Fitting a nanobody to a helical face of the ribonuclease VapC

The site on the bacterial ribonuclease VapC is a largely helical surface where exposed leucines lie among acidic and basic side chains. A binder has to cover the greasy parts without burying a charge, its own or the target's, that has no partner. The binder here is a nanobody, numbered sequentially along its chain rather than by an antibody scheme.

Target sequence: MIVADSNLIAYLLIPGDKSALADEVLLKDADWAVPLICRSEIRNILTLYMRHEGMSLAQARRTMEQAEVLWSSREFAVPSNDVLELTFHHNITAYDGEFVVLAKQLGVPFVTFDKPVRKAFPTLAITAEVFLNP

Starting nanobody: DVQLQASGGGSVQAGGSLRLSCVASQNISRFNFMGWYRQVPGSQRERVALIGDELIIYAGSVEGRFTISRDNAKNSIYLQMNNLKPEDSAVYYCRAMSGESYWGQGTQVTVSS

All structures are computed, and every verdict on binding comes from a prediction of the interface rather than a measurement. Each round makes replacements in the template, meaning the best design so far, and is judged against it.

Round 1 makes I57P/Y58G in CDR2. Ile57 rests on the target's Leu12 and Leu13, while Tyr58 has no consistent contact. The pair is predicted to be deleterious, and no reliable binding pose emerges. Proline removes a backbone NH and glycine adds flexibility, so together they may distort the segment that covers those leucines.

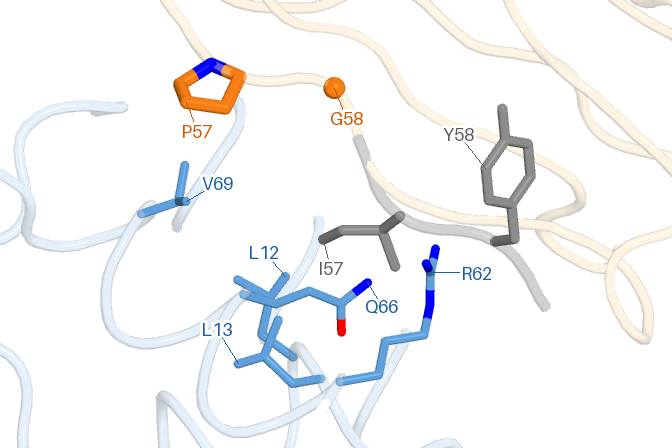
I57P/Y58G overlaid on the template's pose near target Leu12 and Leu13, with old side chains in gray, new ones in orange and target residues in blue. Here and below, any dashes link polar atoms that lie close in one sampled model; the text follows the consensus of the predictions, so the two can differ.

Round 2 tries F33M/L55F. Phe33 in CDR1 lies against the target's Leu26, Leu27 and Ala30, and Leu55 in CDR2 touches its Val69. This is predicted to be deleterious, with the complex left uncertain. Both positions stay hydrophobic, which suggests a problem of shape, though either replacement could be responsible.

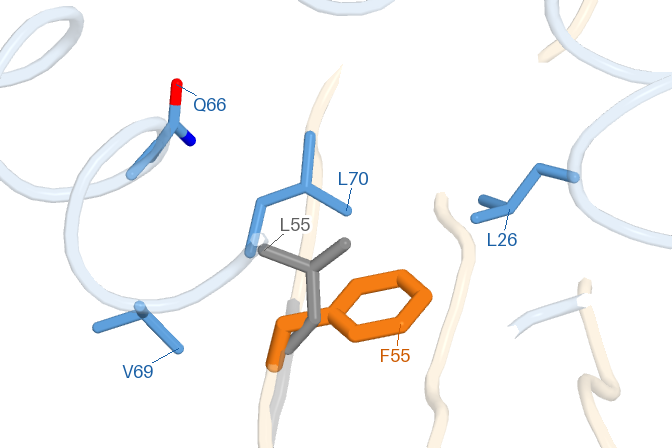
L55F superimposed on the template's pose, with target Leu26, Gln66, Val69 and Leu70.

In round 3 the replacements are N32L/E100R. Asn32 in CDR1 touches the target's Ala30, and Glu100 in CDR3 has no lasting partner. The combination is predicted to be deleterious and cannot be placed with confidence. The loss of a polar group and the reversal of a charge come together, so their effects cannot be separated.

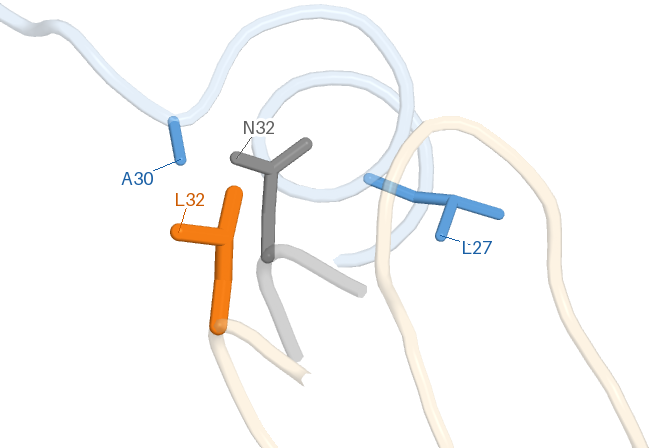
N32L beside target Leu27 and Ala30.

Round 4 changes that same neighbor of Ala30 on its own, with N32D. It too is predicted to be deleterious, and the pose is unreliable. Aspartate is nearly the shape of asparagine, so charge is the likely cause: in the target sequence, Ala30 sits between Asp29 and Asp31.

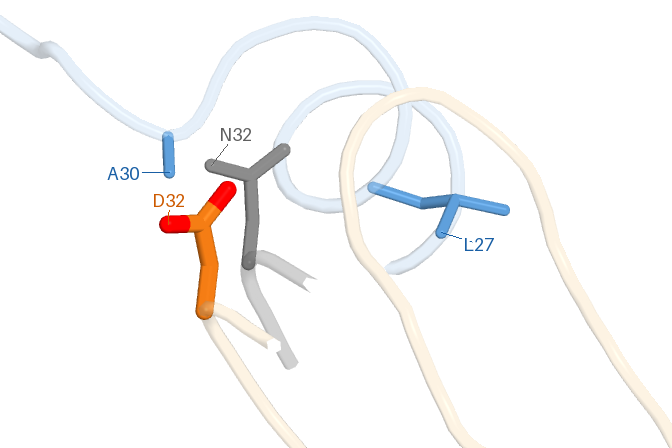
N32D with target Leu27 and Ala30.

Round 5 brings R30S/S98A, in CDR1 and CDR3 respectively, where neither old residue keeps a contact with the target. The pair is predicted to be beneficial and becomes the template. Neither new residue makes a steady contact either, and the binder's Leu55 loses its hold on target Val69. The contacts do not explain the gain, though a change in loop conformation might.

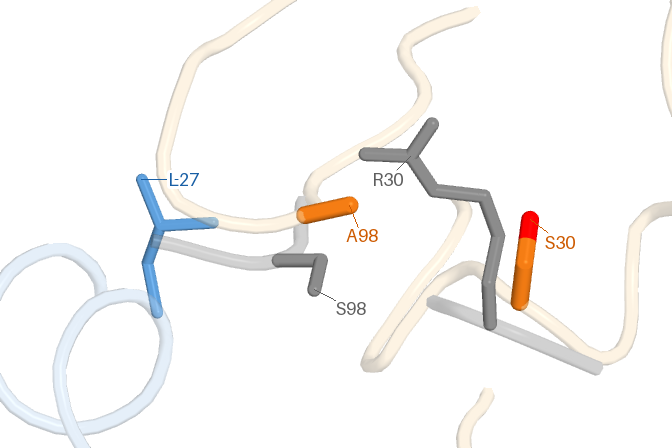
S98A and R30S, with target Leu27.

Round 6 tests F33Y/I57Y. In this template Phe33 covers the target's Leu26 and Ala30, and Ile57 still covers Leu12 and Leu13. The result is predicted to be strongly deleterious, with no credible pose. Each tyrosine brings a hydroxyl to a nonpolar patch, and the one at 57 adds considerable bulk, so either could spoil the fit.

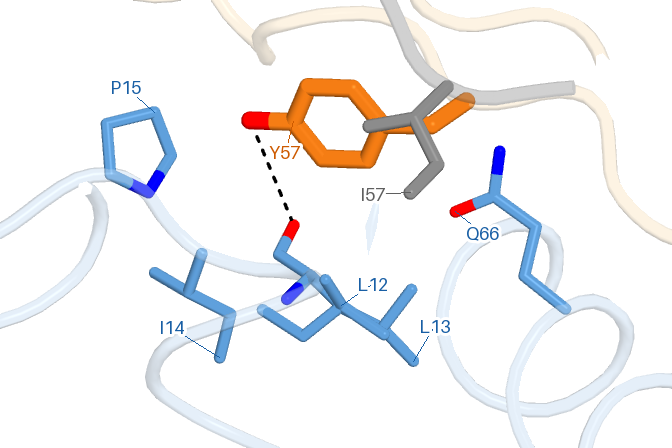
I57Y among target Leu12, Leu13, Ile14 and Pro15.

Round 7 makes L50Q/L55K in CDR2. Leu50 only grazes the target's Asp23 and Leu26, and Leu55 now leans on its Gln66. The change is predicted to be strongly deleterious, and the binder's placement becomes uncertain. Polar side chains are costly to strip of water, which probably makes them poor substitutes for leucines facing a partly hydrophobic surface.

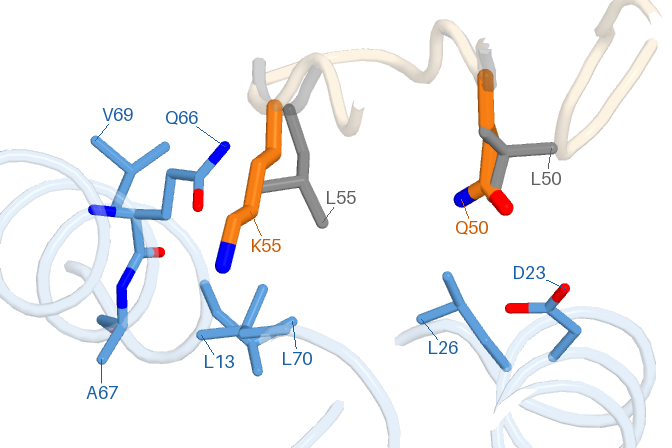
L55K and L50Q laid over the template's pose, with target Asp23, Leu26, Gln66 and Leu70.

Round 8 turns to CDR3 with M97I/G99L. Met97 lies on the target's Leu27, while Gly99 has no regular contact. This pair is predicted to be strongly deleterious and yields no dependable complex. Branching at 97 or a side chain at 99 could each keep the loop from taking its shape.

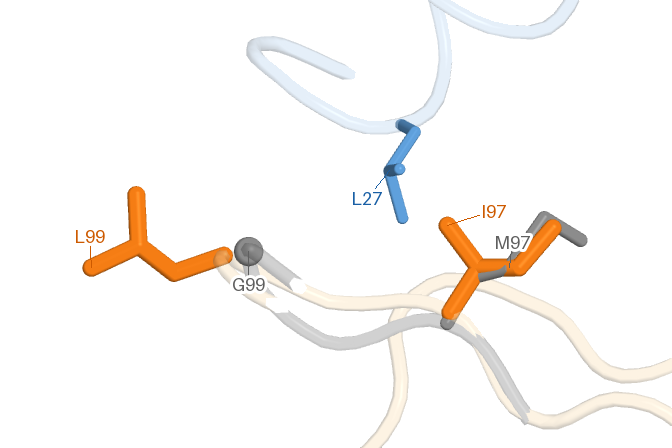
M97I/G99L overlaid on the template's pose near target Leu27.

Round 9 combines F33M/M97F, replacing the binder's contact with Leu26 and Ala30 and its contact with Leu27. The exchange is predicted to be neutral, so the template stays. Met33 covers the target's Leu26, Leu27 and Ala30, and Phe97 reaches Leu27 and Lys28. This patch seems to accept more than one hydrophobic arrangement. That casts some suspicion on L55F in round 2, although the template and the accompanying replacement differ.

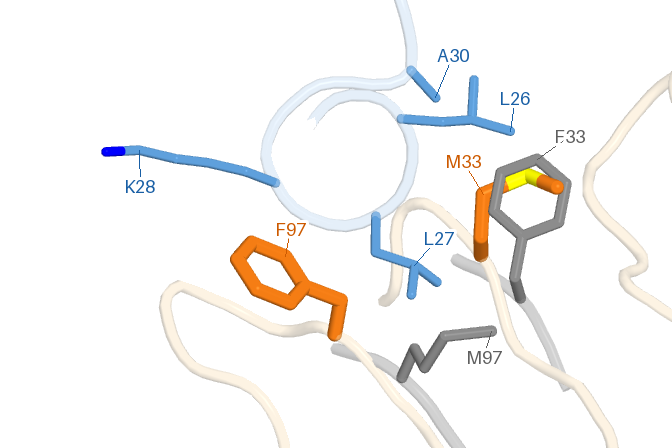
F33M/M97F against target Leu26, Leu27, Lys28 and Ala30.

Round 10 is G99H alone, at the CDR3 glycine with no steady target contact. It is predicted to be strongly deleterious, and no trustworthy pose is found. The loop may need a backbone conformation that glycine adopts most easily, or there may be no room for a large side chain. Either would also fit the leucine of round 8.

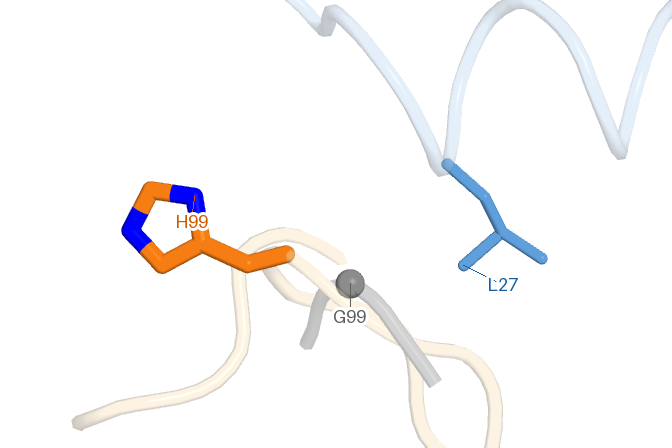
G99H with target Leu27.

Round 11 pairs N32Y/A59L, in CDR1 and CDR2. In the current template neither old residue holds a contact with the target. The pair is predicted to be deleterious, leaving the binding mode unresolved. Added bulk could be at fault, but the contacts offer no explanation.

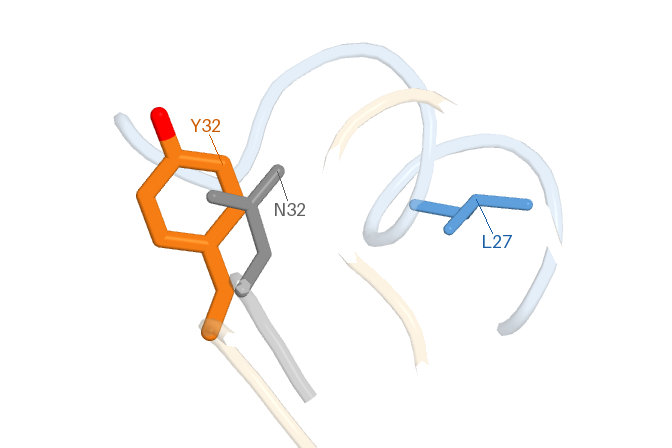
N32Y with target Leu27.

Round 12 makes S101G, at a CDR3 serine with no persistent contact. This is predicted to be beneficial and is carried into the template. Gly101 has no steady contact either, but the binder's framework Tyr37 gains a hydrogen bond to target Asp23. The effect is presumably indirect, with a more flexible CDR3 letting the framework settle against the helix.

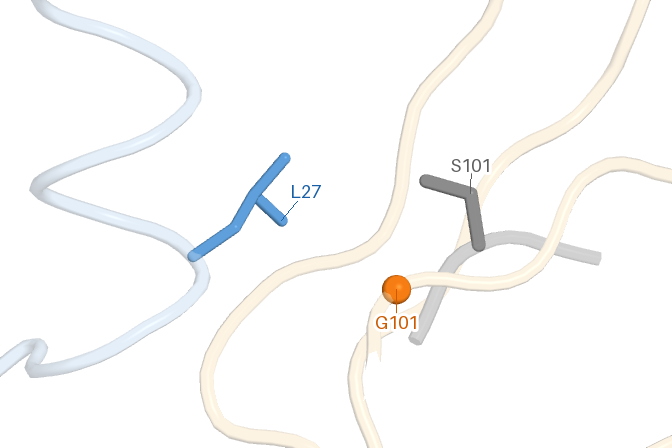
S101G with target Leu27.

Round 13 tries L55E, where the binder's leucine now sits against the target's Gln66 and Leu70. The replacement is predicted to be strongly deleterious, with no convincing pose. A carboxylate pressed against Leu70 would lose water and gain little in return. Taken with the lysine and phenylalanine variants, which both carried a second change, it suggests a preference for a medium-sized aliphatic side chain.

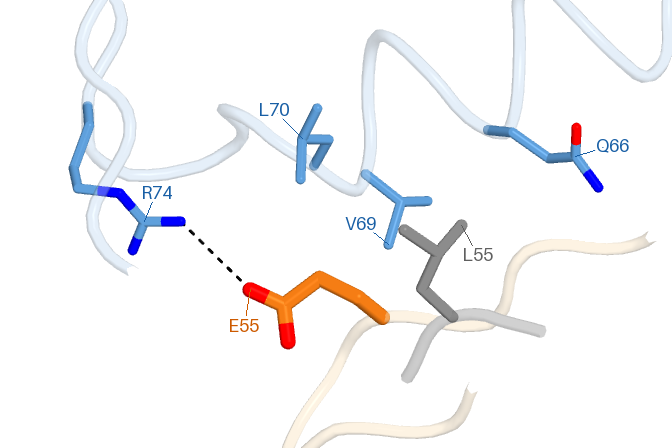
L55E near target Gln66, Val69, Leu70 and Arg74.

Round 14 is I57S, at the binder's contact with Leu12 and Leu13. The prediction is strongly deleterious, and the complex is poorly defined. Serine is probably too small and polar to cover the two leucines. Since the proline and tyrosine variants also lost ground, albeit in pairs, both greasiness and shape appear to matter here.

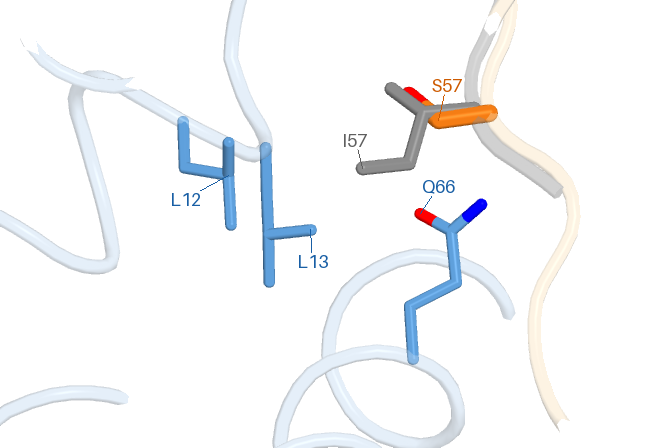
I57S superimposed on the template's pose, with target Leu12, Leu13 and Gln66.

Round 15 makes E54K/A98N. Glu54 in CDR2 just brushes the target's Val69, and Ala98 in CDR3 has no stable contact. The pair is predicted to be neutral and is not kept. Lys54 rests on Val69, presumably through its methylene groups, and Asn98 lightly touches target Leu27. Tolerance of a charge reversal suggests that position 54 lies at the solvent-exposed rim.

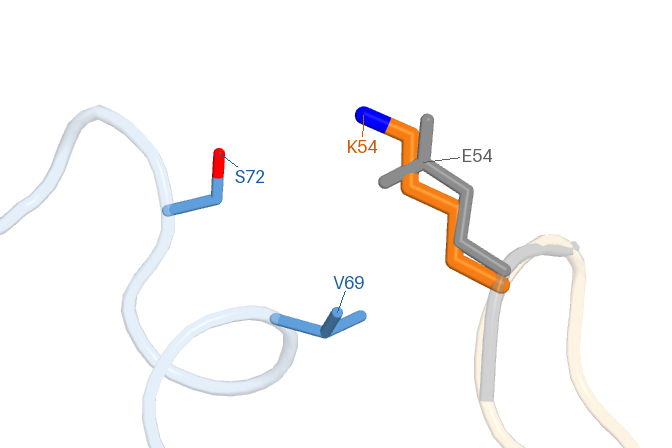
E54K next to target Val69 and Ser72.

Round 16 tests F33R/I56D. Phe33 sits on the target's Leu26 and Ala30, and Ile56 in CDR2 hydrogen bonds through its backbone to Gln66. Together they are predicted to be strongly deleterious, and the binder has no reliable placement. Arginine puts a charge on a nonpolar patch, while aspartate may unsettle the strand that presents the hydrogen bond. Either could be enough.

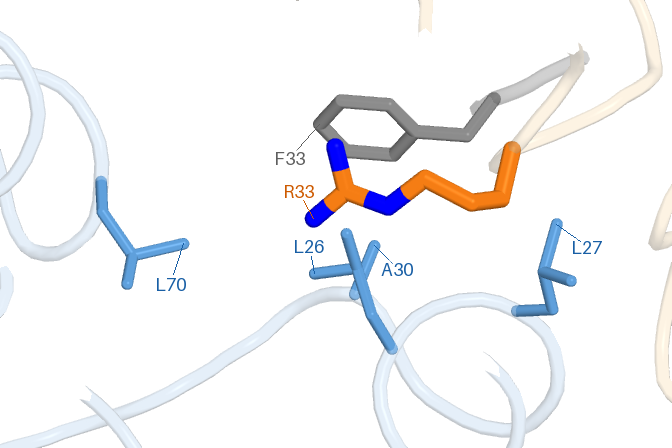
F33R laid over the template's pose, with target Leu26, Leu27, Ala30 and Leu70.

Round 17 makes N32K/I56V. Asn32 is back in contact with the target's Ala30, and Ile56 has its backbone hydrogen bond to Gln66. The pair is predicted to be strongly beneficial and becomes the template. Lys32 and Val56 both keep those contacts, and the differences appear elsewhere. The binder's Tyr37 now also rests against Asp23, and Ala98 meets Glu24 and Leu27. Meanwhile Met97 leaves Leu27, and Arg47 stops packing against Asp23 but keeps its salt bridge. A positive charge may suit the acidic stretch around Ala30, consistent with aspartate, leucine and tyrosine bringing no gain at 32. However, Lys32 shows no salt bridge, and neither replacement is tested alone, so the credit stays shared.

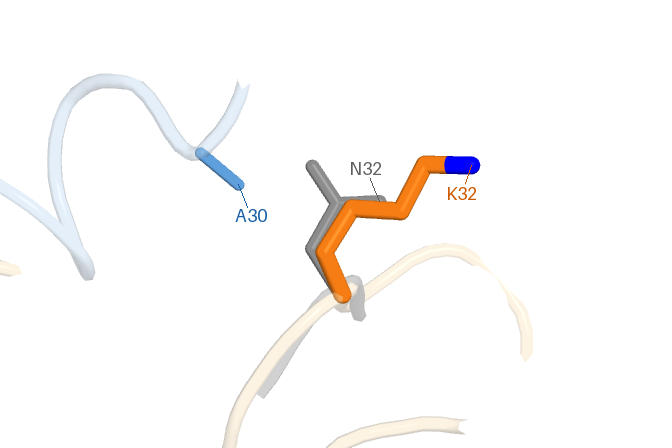
N32K beside target Ala30.

The best design overall carries R30S/N32K/I56V/S98A/S101G. It is predicted to bind far better than the starting nanobody, with a confidently modelled interface.

Final nanobody: DVQLQASGGGSVQAGGSLRLSCVASQNISSFKFMGWYRQVPGSQRERVALIGDELVIYAGSVEGRFTISRDNAKNSIYLQMNNLKPEDSAVYYCRAMAGEGYWGQGTQVTVSS

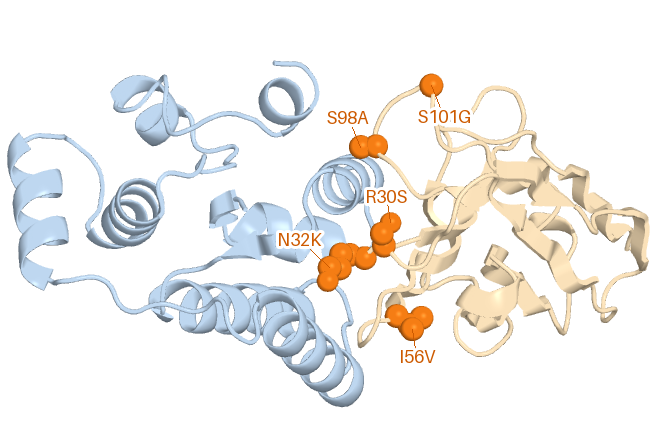
The whole final complex, with the target in pale blue, the binder in pale orange and the side chains that differ from the start as orange spheres.

For this target, the predictions favor well-fitted hydrophobic side chains on the leucine patches. The binder's Ile57 covers Leu12 and Leu13, Leu55 lies on Gln66 and Leu70, and Phe33 covers Leu26 and Ala30. Methionine is tolerated at 33 when paired with Phe97. Valine at 56 preserves the backbone hydrogen bond to Gln66 and is favored together with lysine at 32.

Around those patches, the modelled interface pairs the target's charges. The binder's Arg47 forms a salt bridge with Asp23 and a hydrogen bond to the backbone of Leu12, and its Tyr37 also hydrogen bonds to Asp23. Binder Arg95 pairs with Glu24 while lying on Leu27, and binder Glu63 pairs with Arg62. None of these binder residues is replaced in any round, so their importance is inferred from the structure alone.

In CDR3 the predictions favor small residues: Ala98 fits against the target's Glu24, Leu27 and Lys28, Gly99 makes a backbone hydrogen bond to Glu24, and Gly101 seems to help indirectly. They disfavor an acid at binder position 32, a charge at 55, a small polar residue at 57 and a large side chain at 99. On the weaker evidence of paired replacements, they also argue against polar or charged groups at 33, an acid at 56, an aromatic ring at 55, and proline or tyrosine at 57.